# Tracing mutations across a minibinder's interface with a cupin protein

The target is the (S)-ureidoglycine aminohydrolase cupin domain-containing protein from Methylobacterium.

Target sequence: MGIVKQLITTSGPLLAYMSAVPLLRMVPFWQRPAPPLLDGPVQRTVDFPAVQPPAEPYAWPRAQVLSGNPVQTATYIYTSPDSLFAAGIWTCEVGKFRIDFGRAEFIQILEGVVIVTDAEGASRTYRAGDAFVTPKGFSGTWDVIEPIKKHFTWYGSGE

Starting minibinder: GLTPAEQELYEEAKARLEQLAKLMKAVSDEDATEEERAAVKAEGAERGKPKLTPEEKFKLSVEMFQEFQYLQALIHRLEVKAQ

Structure prediction before any mutation:
């Protein structure tokens, strides 16, 4: 927890945050609190599209890849104003990699096959239609056997 | 729309996201250029991993990806507000 977060909590969230903006630039992104955003007057449902919008692919961090080339995409559909909750669409090509979950994540597999192995070596195979949760602190491997498409939500600061 | 401060944050976040994508590819890449290796070393030092042992490289990559996810979410939130 940084000094900026403490400053924000002593007054209106957005006003306090804007007053601290110059100080925030001295802090790396991973240490900055999310800015509070004040929304419009009506909250509405947010639809997931049936087809993922075009998304820029990215590679899984090379230090964590065990085999294949698990190129990924992510499309964020909703992010809460405090940035502690997000929901979206994720894809991953065939490959095996280490993964640590800094946030609890709910996952609904829409397409493909993945074998998830935990830190004790226990494995589960998930396919289209399956859903599961990776709790905060989950550490293990994902072995993508057939290209994955999932809906996901995650919650937390990632610390 | 975004305020001027929010627009500046958006541009900074996009630039950092691009930087992180490059760093994540370069960490543990035997074919990385000298410039790429220097950038990874600087990032490691900033995050308390100055030796870049294999274990430090793994932890560095995990931390960088967590920041990458945060930035993806932040950028999305700012893009929605800009509409």
């Amino acid at each position: 927890m940084g000094i900026v977060k403490q400053l924000i909590t002593t007054s209106g969230p957005l006003l306090a945050y804007m007053s601290a903006v110059p100080l925030l630039r001295m802090v790396p992104f991973w240490q900055r609190p999310a800015p509070p955003l004040l929304d419009g007057p009506v909250q509405r449902t947010v639809d997931f599209p049936a087809v993922q919008p075009p998304a820029e692919p990215y590679a899984w961090p090379r230090a964590q890849v065990l085999s294949g080339n698990p190129v990924q995409t992510a499309t964020y559909i909703y992010t809460s104003p405090d940035s502690l909750f997000a929901a979206g669409i994720w894809t991953c090509e065939v490959g095996k990699f280490r993964i640590d979950f800094g946030r609890a994540e709910f996952i609904q597999i829409l397409e493909g096959v993945v074998i998830v192995t935990d830190a004790e070596g226990a494995s589960r195979t998930y396919r289209a239609g399956d859903a599961f949760v990776t709790p905060k602190g989950f550490s293990g491997t994902w072995d993508v056997i057939e290209p994955i498409k999932k809906h996901f939500t995650w919650y937390g600061s990632g610390e | 729309g975004l305020t001027p401060a929010e627009q500046e944050l958006y541009e900074e976040a996009k630039a950092r996201l691009e930087q992180l994508a490059k760093l994540m590819k370069a960490v543990s890449d035997e074919d990385a250029t000298e410039e790429e290796r220097a950038a990874v070393k600087a990032e490691g030092a900033e995050r308390g991993k100055p030796k870049l042992t294999p274990e430090e490289k793994f932890k560095l990559s995990v931390e960088m990806f967590q920041e990458f996810q945060y930035l993806q979410a932040l950028i999305h939130r700012l893009e929605v507000k800009a509409q």

Every effect reported here rests on how a structure prediction model rates the interface, so structures and outcomes alike are computed, not measured.

## 1. D29E and A73L

Together, D29E and A73L are predicted to weaken binding relative to the starting design. The binder's D29, in a loop, forms a salt bridge with target R62, while the longer glutamate finds no lasting partner. On the third helix, A73 nestles against target Y76 and W154, and its backbone hydrogen-bonds to target T79. Leucine keeps only Y76.

The binder also moves, losing contacts with target P61, A63 and R98. Either mutation could be responsible, and neither is kept.

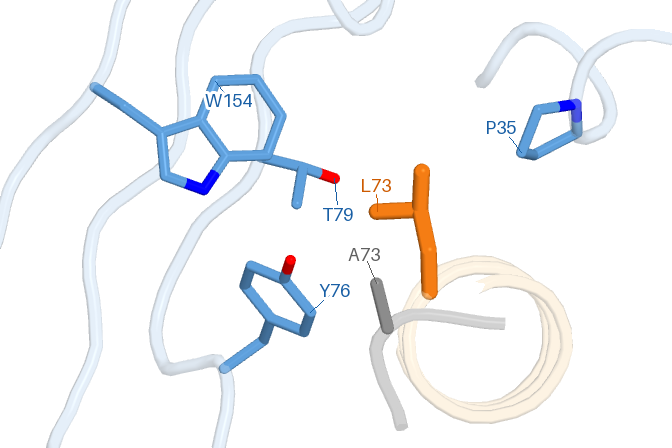
A73L beside target P35, Y76, T79 and W154, with the old side chain in gray, the new one in orange and target residues in blue. Only one of the repeated predictions is pictured each time, with dashes for its possible hydrogen bonds; the text counts only contacts that most of the models share.

## 2. S61N

S61N, on the binder's third helix, is expected to hurt. Serine only grazes target P61, A63 and Q64. Asparagine rests against P61, but the binder's F65 loses its own contact with that proline. The larger side chain may crowd this patch, and a new contact between binder R77 and target L38 evidently does not compensate.

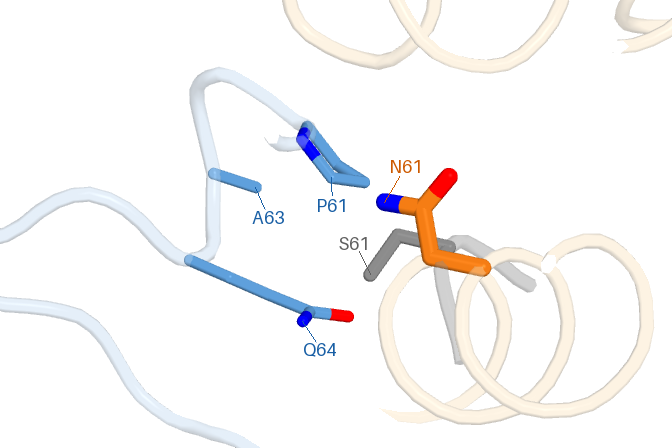
S61N with target P61, A63 and Q64.

## 3. S61N and H76F

Pairing S61N with H76F is predicted to weaken binding. In the starting design, H76 on the third helix lies along the target strand from Y76 to Y78 and hydrogen-bonds to its backbone. Phenylalanine offers a ring without the nitrogens needed for those bonds.

The model cannot place this mutant reliably, so its contacts are unknown. Since S61N is unfavorable alone, the cost of H76F remains uncertain.

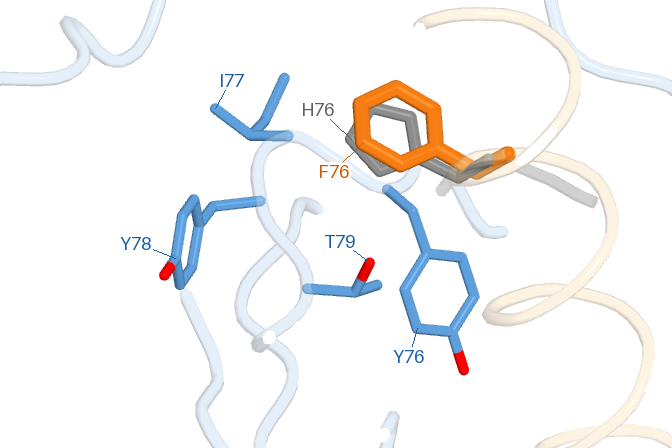
H76F alongside target Y76, I77, Y78 and T79.

## 4. V27I and Q66S

The combination of V27I and Q66S is predicted to strengthen binding greatly. In the binder's loop, V27 scarcely reaches target R62 and A63, whereas isoleucine, one carbon larger, settles against A63. On the third helix, Q66 skims target G102, R103 and G158, while serine hydrogen-bonds to the G158 backbone.

Binder K25, S61 and R77 also gain contacts with target A59, P61 and L38, respectively, although binder F65 leaves P61. Better nonpolar packing and the new hydrogen bond are both plausible contributors, but this mutant cannot separate them. It becomes the best design so far, and both mutations carry forward.

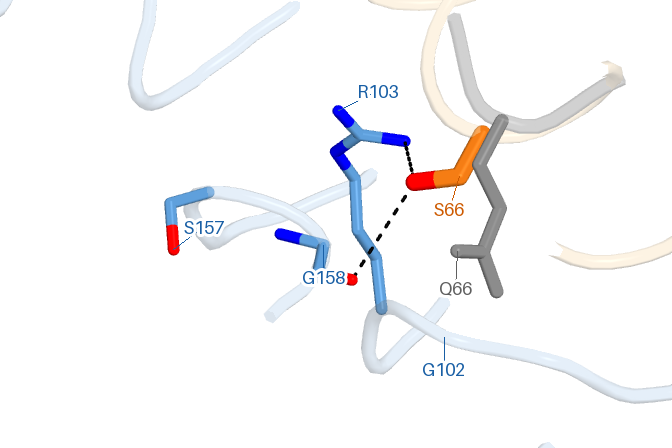
Q66S near target G102, R103, S157 and G158.

## 5. R77Y

R77Y is expected to hurt. Near the end of the binder's third helix, R77 lies against target L38, T79 and P81 and hydrogen-bonds to S83 and the P81 backbone. Tyrosine touches target T79, S80 and P81 without those bonds.

The binder repositions, separating its L71 from target F29 and its L78 from target L38. Arginine's flexible reach and hydrogen-bond donors seem to suit this target loop better than a rigid ring, and arginine stays.

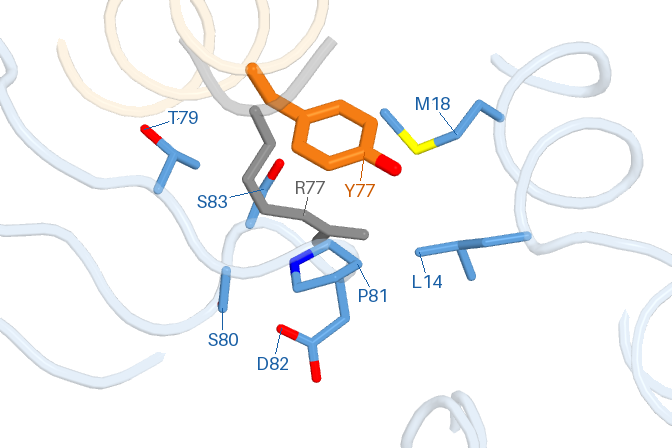
R77Y with target L14, M18 and the stretch from T79 to S83.

## 6. S28Y

With S28Y, binding is predicted to weaken sharply. The small serine in the binder's loop sits against target A63, where a bulky aromatic ring may have no room. That is only an inference, because the mutant's placement on the target is too uncertain to show its contacts.

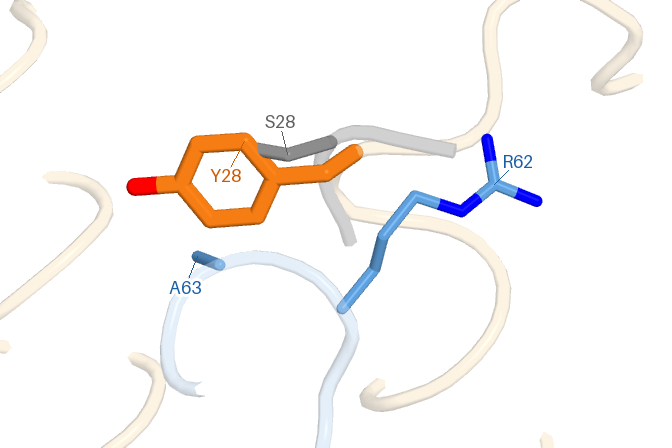
S28Y next to target R62 and A63.

## 7. S28G

S28G is expected to help. Glycine makes only glancing contact with target R62 and A63, where serine leans on A63, so added contact does not explain the gain. Glycine takes up less space and allows more backbone angles, which may let the binder's loop fit more comfortably. S28G joins V27I and Q66S in the best design so far.

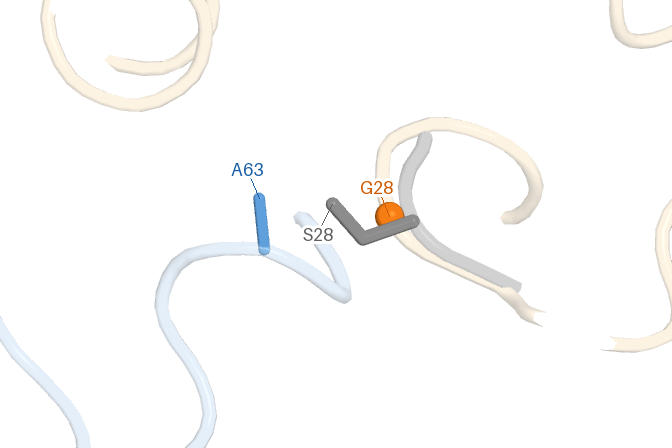
S28G beside target A63.

## 8. S61Q

The prediction for S61Q is weaker binding. Glutamine meets target P61 and Q64, just as serine now does, but the surroundings change. Binder M24 and I27 lose their backbone hydrogen bonds to target R62 and A63, and I27 no longer rests on A63.

The gains include a salt bridge from binder D29 to target R62, apparently too little to offset this. As with asparagine, a larger residue at binder position 61 seems to disturb its neighbors, so serine is retained.

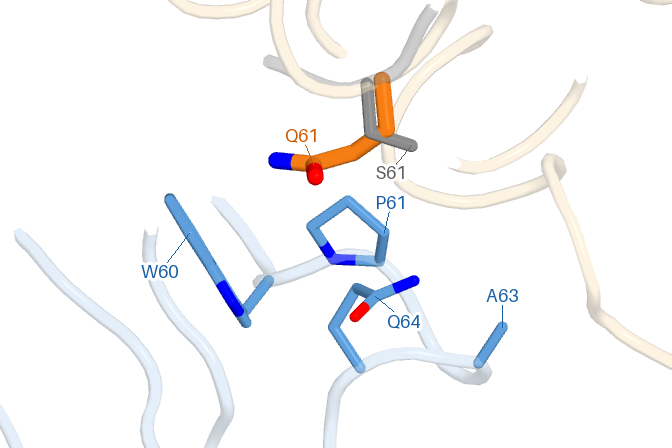
S61Q among target W60, P61, A63 and Q64.

## 9. F65W

F65W, midway along the binder's third helix, is expected to hurt. Phenylalanine sits against the aromatic target residues Y58 and W60. Tryptophan keeps both and also reaches the target's Q72.

Other contacts appear at target R98 and T79, but binder K25 and I27 come away from target A59 and P61. The larger ring may gain its extra surface at the expense of the fit nearby.

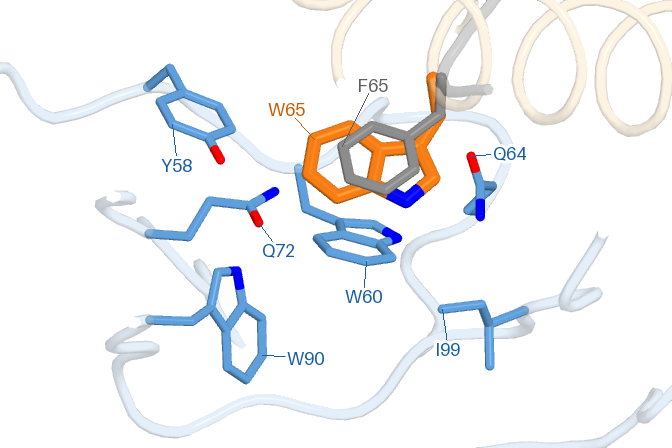
F65W with surrounding target residues, including Y58, W60 and Q72.

## 10. D29S

D29S leaves predicted binding about the same. In the best design so far, this loop aspartate only brushes target R62, so there is no firm salt bridge to lose. Serine makes contact with R62, and the backbone of binder A73 gains a hydrogen bond to target T79. The negative charge appears dispensable in this setting, but the mutation brings no clear gain and is not adopted.

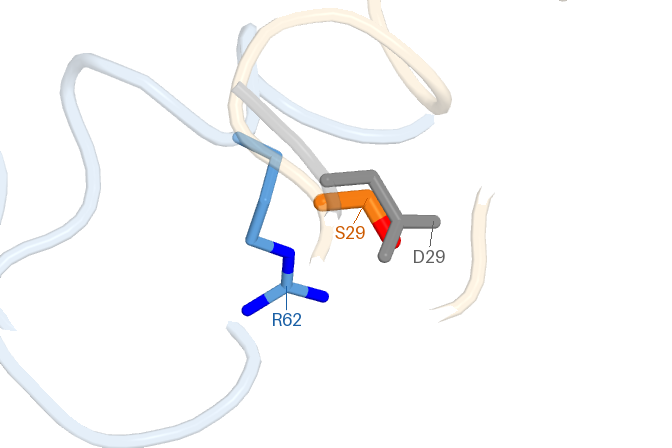
D29S beside target R62.

## 11. Y70Q

Little change is expected from Y70Q. The tyrosine, on the binder's third helix, lies at the fringe of target F29, P35, S83 and R103. Glutamine instead hydrogen-bonds to the backbone of target S157. An amide must give up bonds to water to make such a contact, which may explain the even trade. The design keeps Y70.

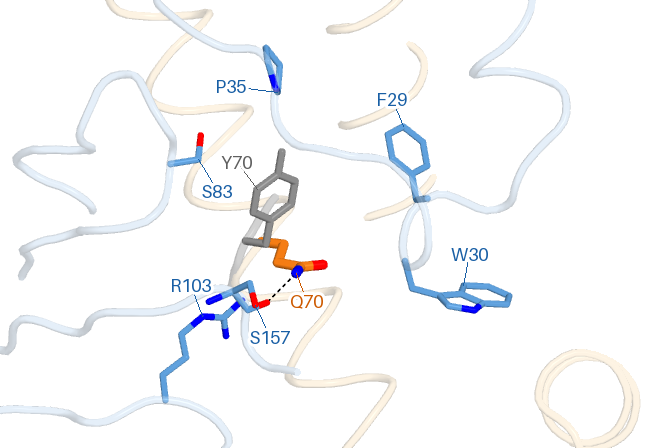
Y70Q amid target F29, W30, P35, S83, R103 and S157.

## 12. S66L

S66L is predicted to make no real difference. At this stage the binder's S66 has only marginal contact with target R103 and G158, while leucine reaches target G102. The backbone hydrogen bond from binder A73 to target T79 also appears.

Both a small polar residue and a larger nonpolar one seem acceptable here, suggesting that the serine hydroxyl is not essential. Serine remains in place.

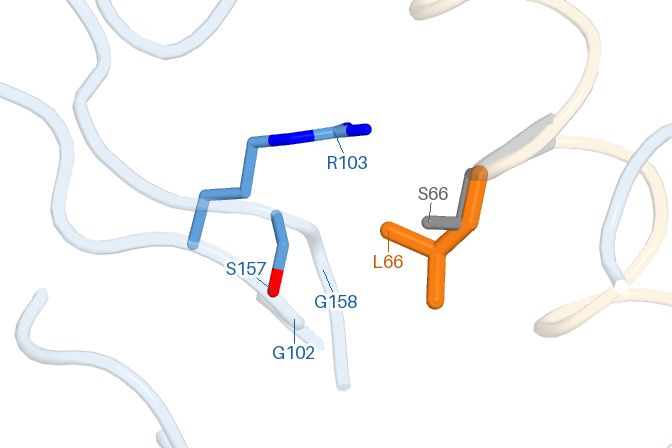
S66L near target G102, R103, S157 and G158.

## 13. E12D and K57M

Predicted binding holds steady with E12D and K57M. On the binder's first helix, E12 touches target F29 and forms a salt bridge with target R32. The shorter aspartate gives up F29 but pairs with both R25 and R32 of the target, preserving the match of charges.

On the third helix, lysine and methionine at position 57 each hardly reach target A63. Binder D29 also picks up contact with target R62. Both mutations may be mild, or their effects may cancel, and neither carries forward.

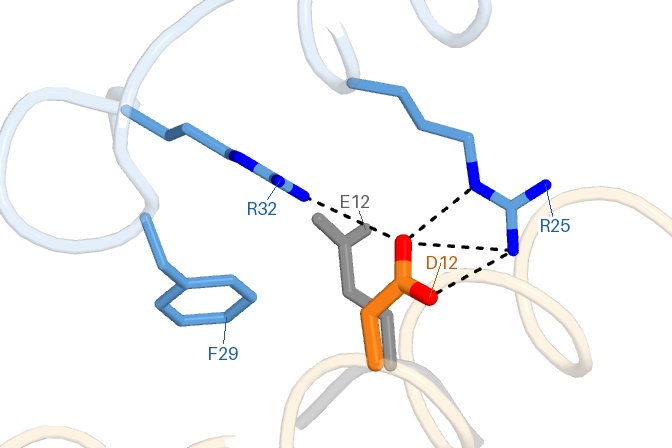
E12D with target R25, F29 and R32.

## 14. A73M and R77H

A73M and R77H, a turn apart on the binder's third helix, are together expected to hurt. Methionine keeps alanine's contacts with target Y76 and W154 and adds T79 and S83. Histidine reaches only target P81, whereas arginine spans T79 to P81 and hydrogen-bonds to the S80 backbone.

Farther away, contacts form with target M18, R62 and Q64, while others with P61 and D100 disappear. Losing arginine is a plausible cause given R77Y, but added bulk at position 73 could matter too.

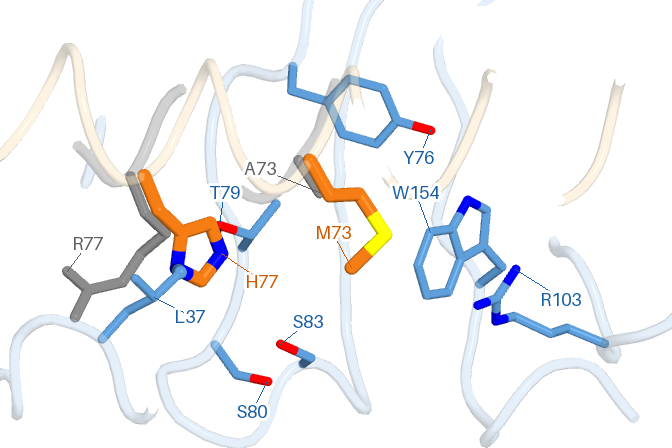
R77H and A73M with nearby target residues, including Y76, T79, S80, S83 and W154.

## 15. L71S

L71S is expected to neither help nor hurt. From the binder's third helix, serine still touches target F29, as leucine does. Binder L9, R16 and D29 gain contacts with target P35, W30 and R62, respectively. Several other binder side chains surround F29, which may make a large hydrophobic residue unnecessary here. The best design so far is unchanged.

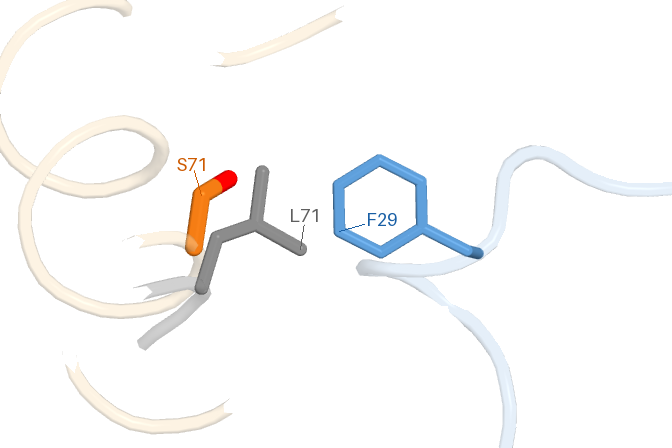
L71S beside target F29.

## 16. R77Y

R77Y, now in a design carrying S28G, is predicted to weaken binding. Tyrosine covers the same target residues as arginine, T79, S80 and P81, but lacks the hydrogen bond to the S80 backbone.

Binder K25 also loses target A59, and binder I27 and S61 lose target P61, despite new interactions that include a salt bridge from binder E55 to target R98. In both backgrounds tyrosine forfeits hydrogen bonding to the target loop, suggesting that covering this surface is not enough.

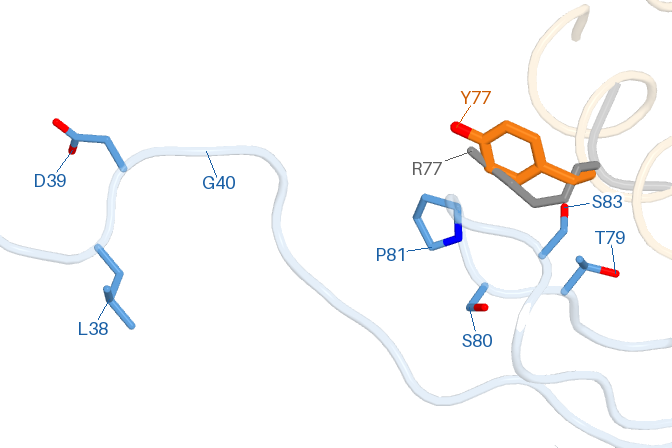
R77Y with target L38, D39, G40, T79, S80, P81 and S83.

## 17. R47I

R47I is expected to hurt badly. Arginine extends from the binder's second helix to target W30, and its long, positively charged side chain is a natural partner for an aromatic ring. The shorter, branched isoleucine makes no consistent contact with the target.

The binder settles differently, gaining salt bridges to target R62 and R98 while its K25 and I27 lose contacts with target A59, P61 and A63. R47 may therefore help orient the whole binder.

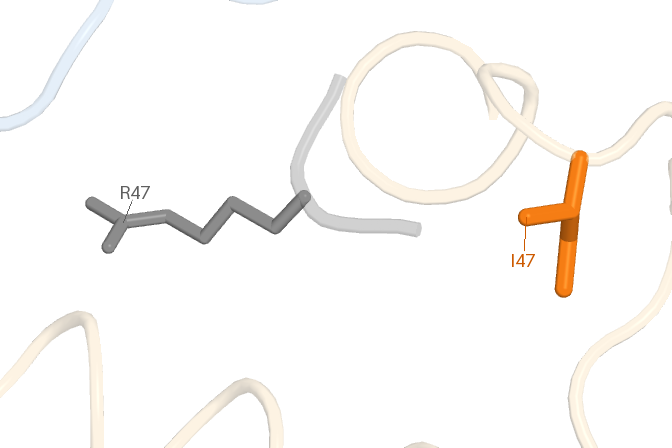
R47I, with the old binder laid onto the new pose and no target residue close enough to draw.

## 18. R16F

For R16F, the model predicts much weaker binding. On the binder's first helix, arginine lies against target F29. Phenylalanine keeps that contact and adds target V27, so the local contacts do not explain the loss.

The binder as a whole moves, however. Although it gains interactions with target R98, Q64 and P61, its K25 and I27 again lose their hold on target A59, P61 and A63. The ring may favor a placement that suits the rest of the interface poorly, and R16 is retained.

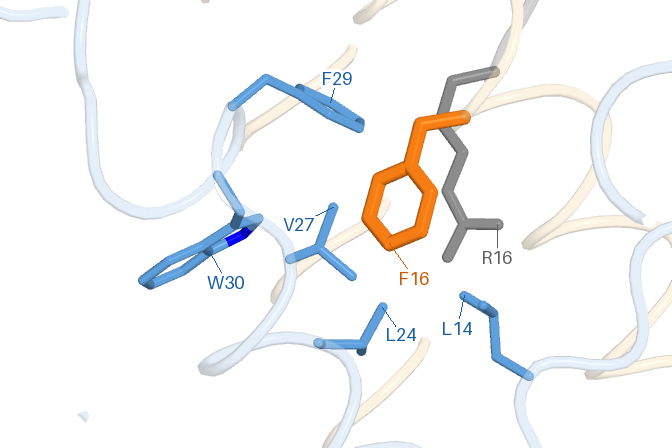
R16F among target L14, L24, V27, F29 and W30.

## The best design overall

The best design is mutant 7, which carries V27I, S28G and Q66S. It is predicted to bind far more strongly than the starting design, and its interface is modelled with confidence.

Final sequence: GLTPAEQELYEEAKARLEQLAKLMKAIGDEDATEEERAAVKAEGAERGKPKLTPEEKFKLSVEMFSEFQYLQALIHRLEVKAQ

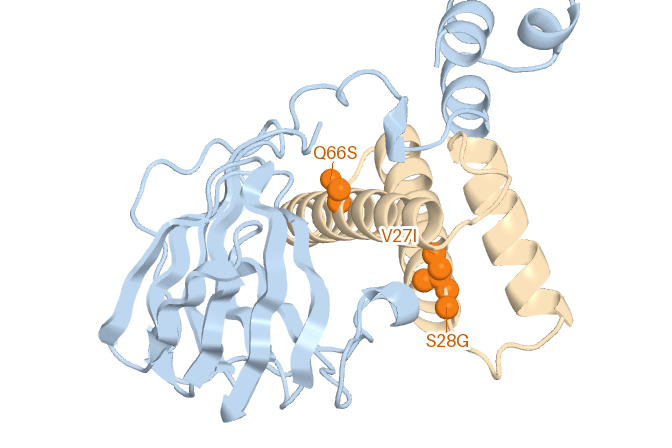
The whole final complex, with the target in pale blue, the binder in pale orange and the side chains that differ from the start as orange spheres.

## What this target wants from a binder

The predictions favor a close fit along target A59 to Q64. Binder M24 and I27 supply nonpolar packing and backbone hydrogen bonds there, supported by K25. Small residues suit the nearby positions: glycine at 28 and serine at 61. Isoleucine at 27 is favored together with serine at 66, although leucine serves about as well at 66.

Around target F29 and W30, the predictions favor arginine at binder positions 16 and 47, with an acidic residue at 12 facing target R32. On the third helix, they prefer phenylalanine to tryptophan at 65, against target Y58 and W60, and a hydrogen-bonding arginine at 77 for the loop around target S80. The best design also keeps a small A73 and a hydrogen-bonding H76 against the target's Y76 strand, though neither is varied alone.

Binder positions 29, 70 and 71 appear tolerant of the small or polar replacements tried. The changes to avoid, according to the predictions, are extra bulk at 28, 61 or 65 and hydrophobic or aromatic substitutes for the arginines at 16, 47 and 77. Several unfavorable mutants gain contacts elsewhere while loosening the fit around binder I27, so a new contact is best judged by what happens across the whole interface.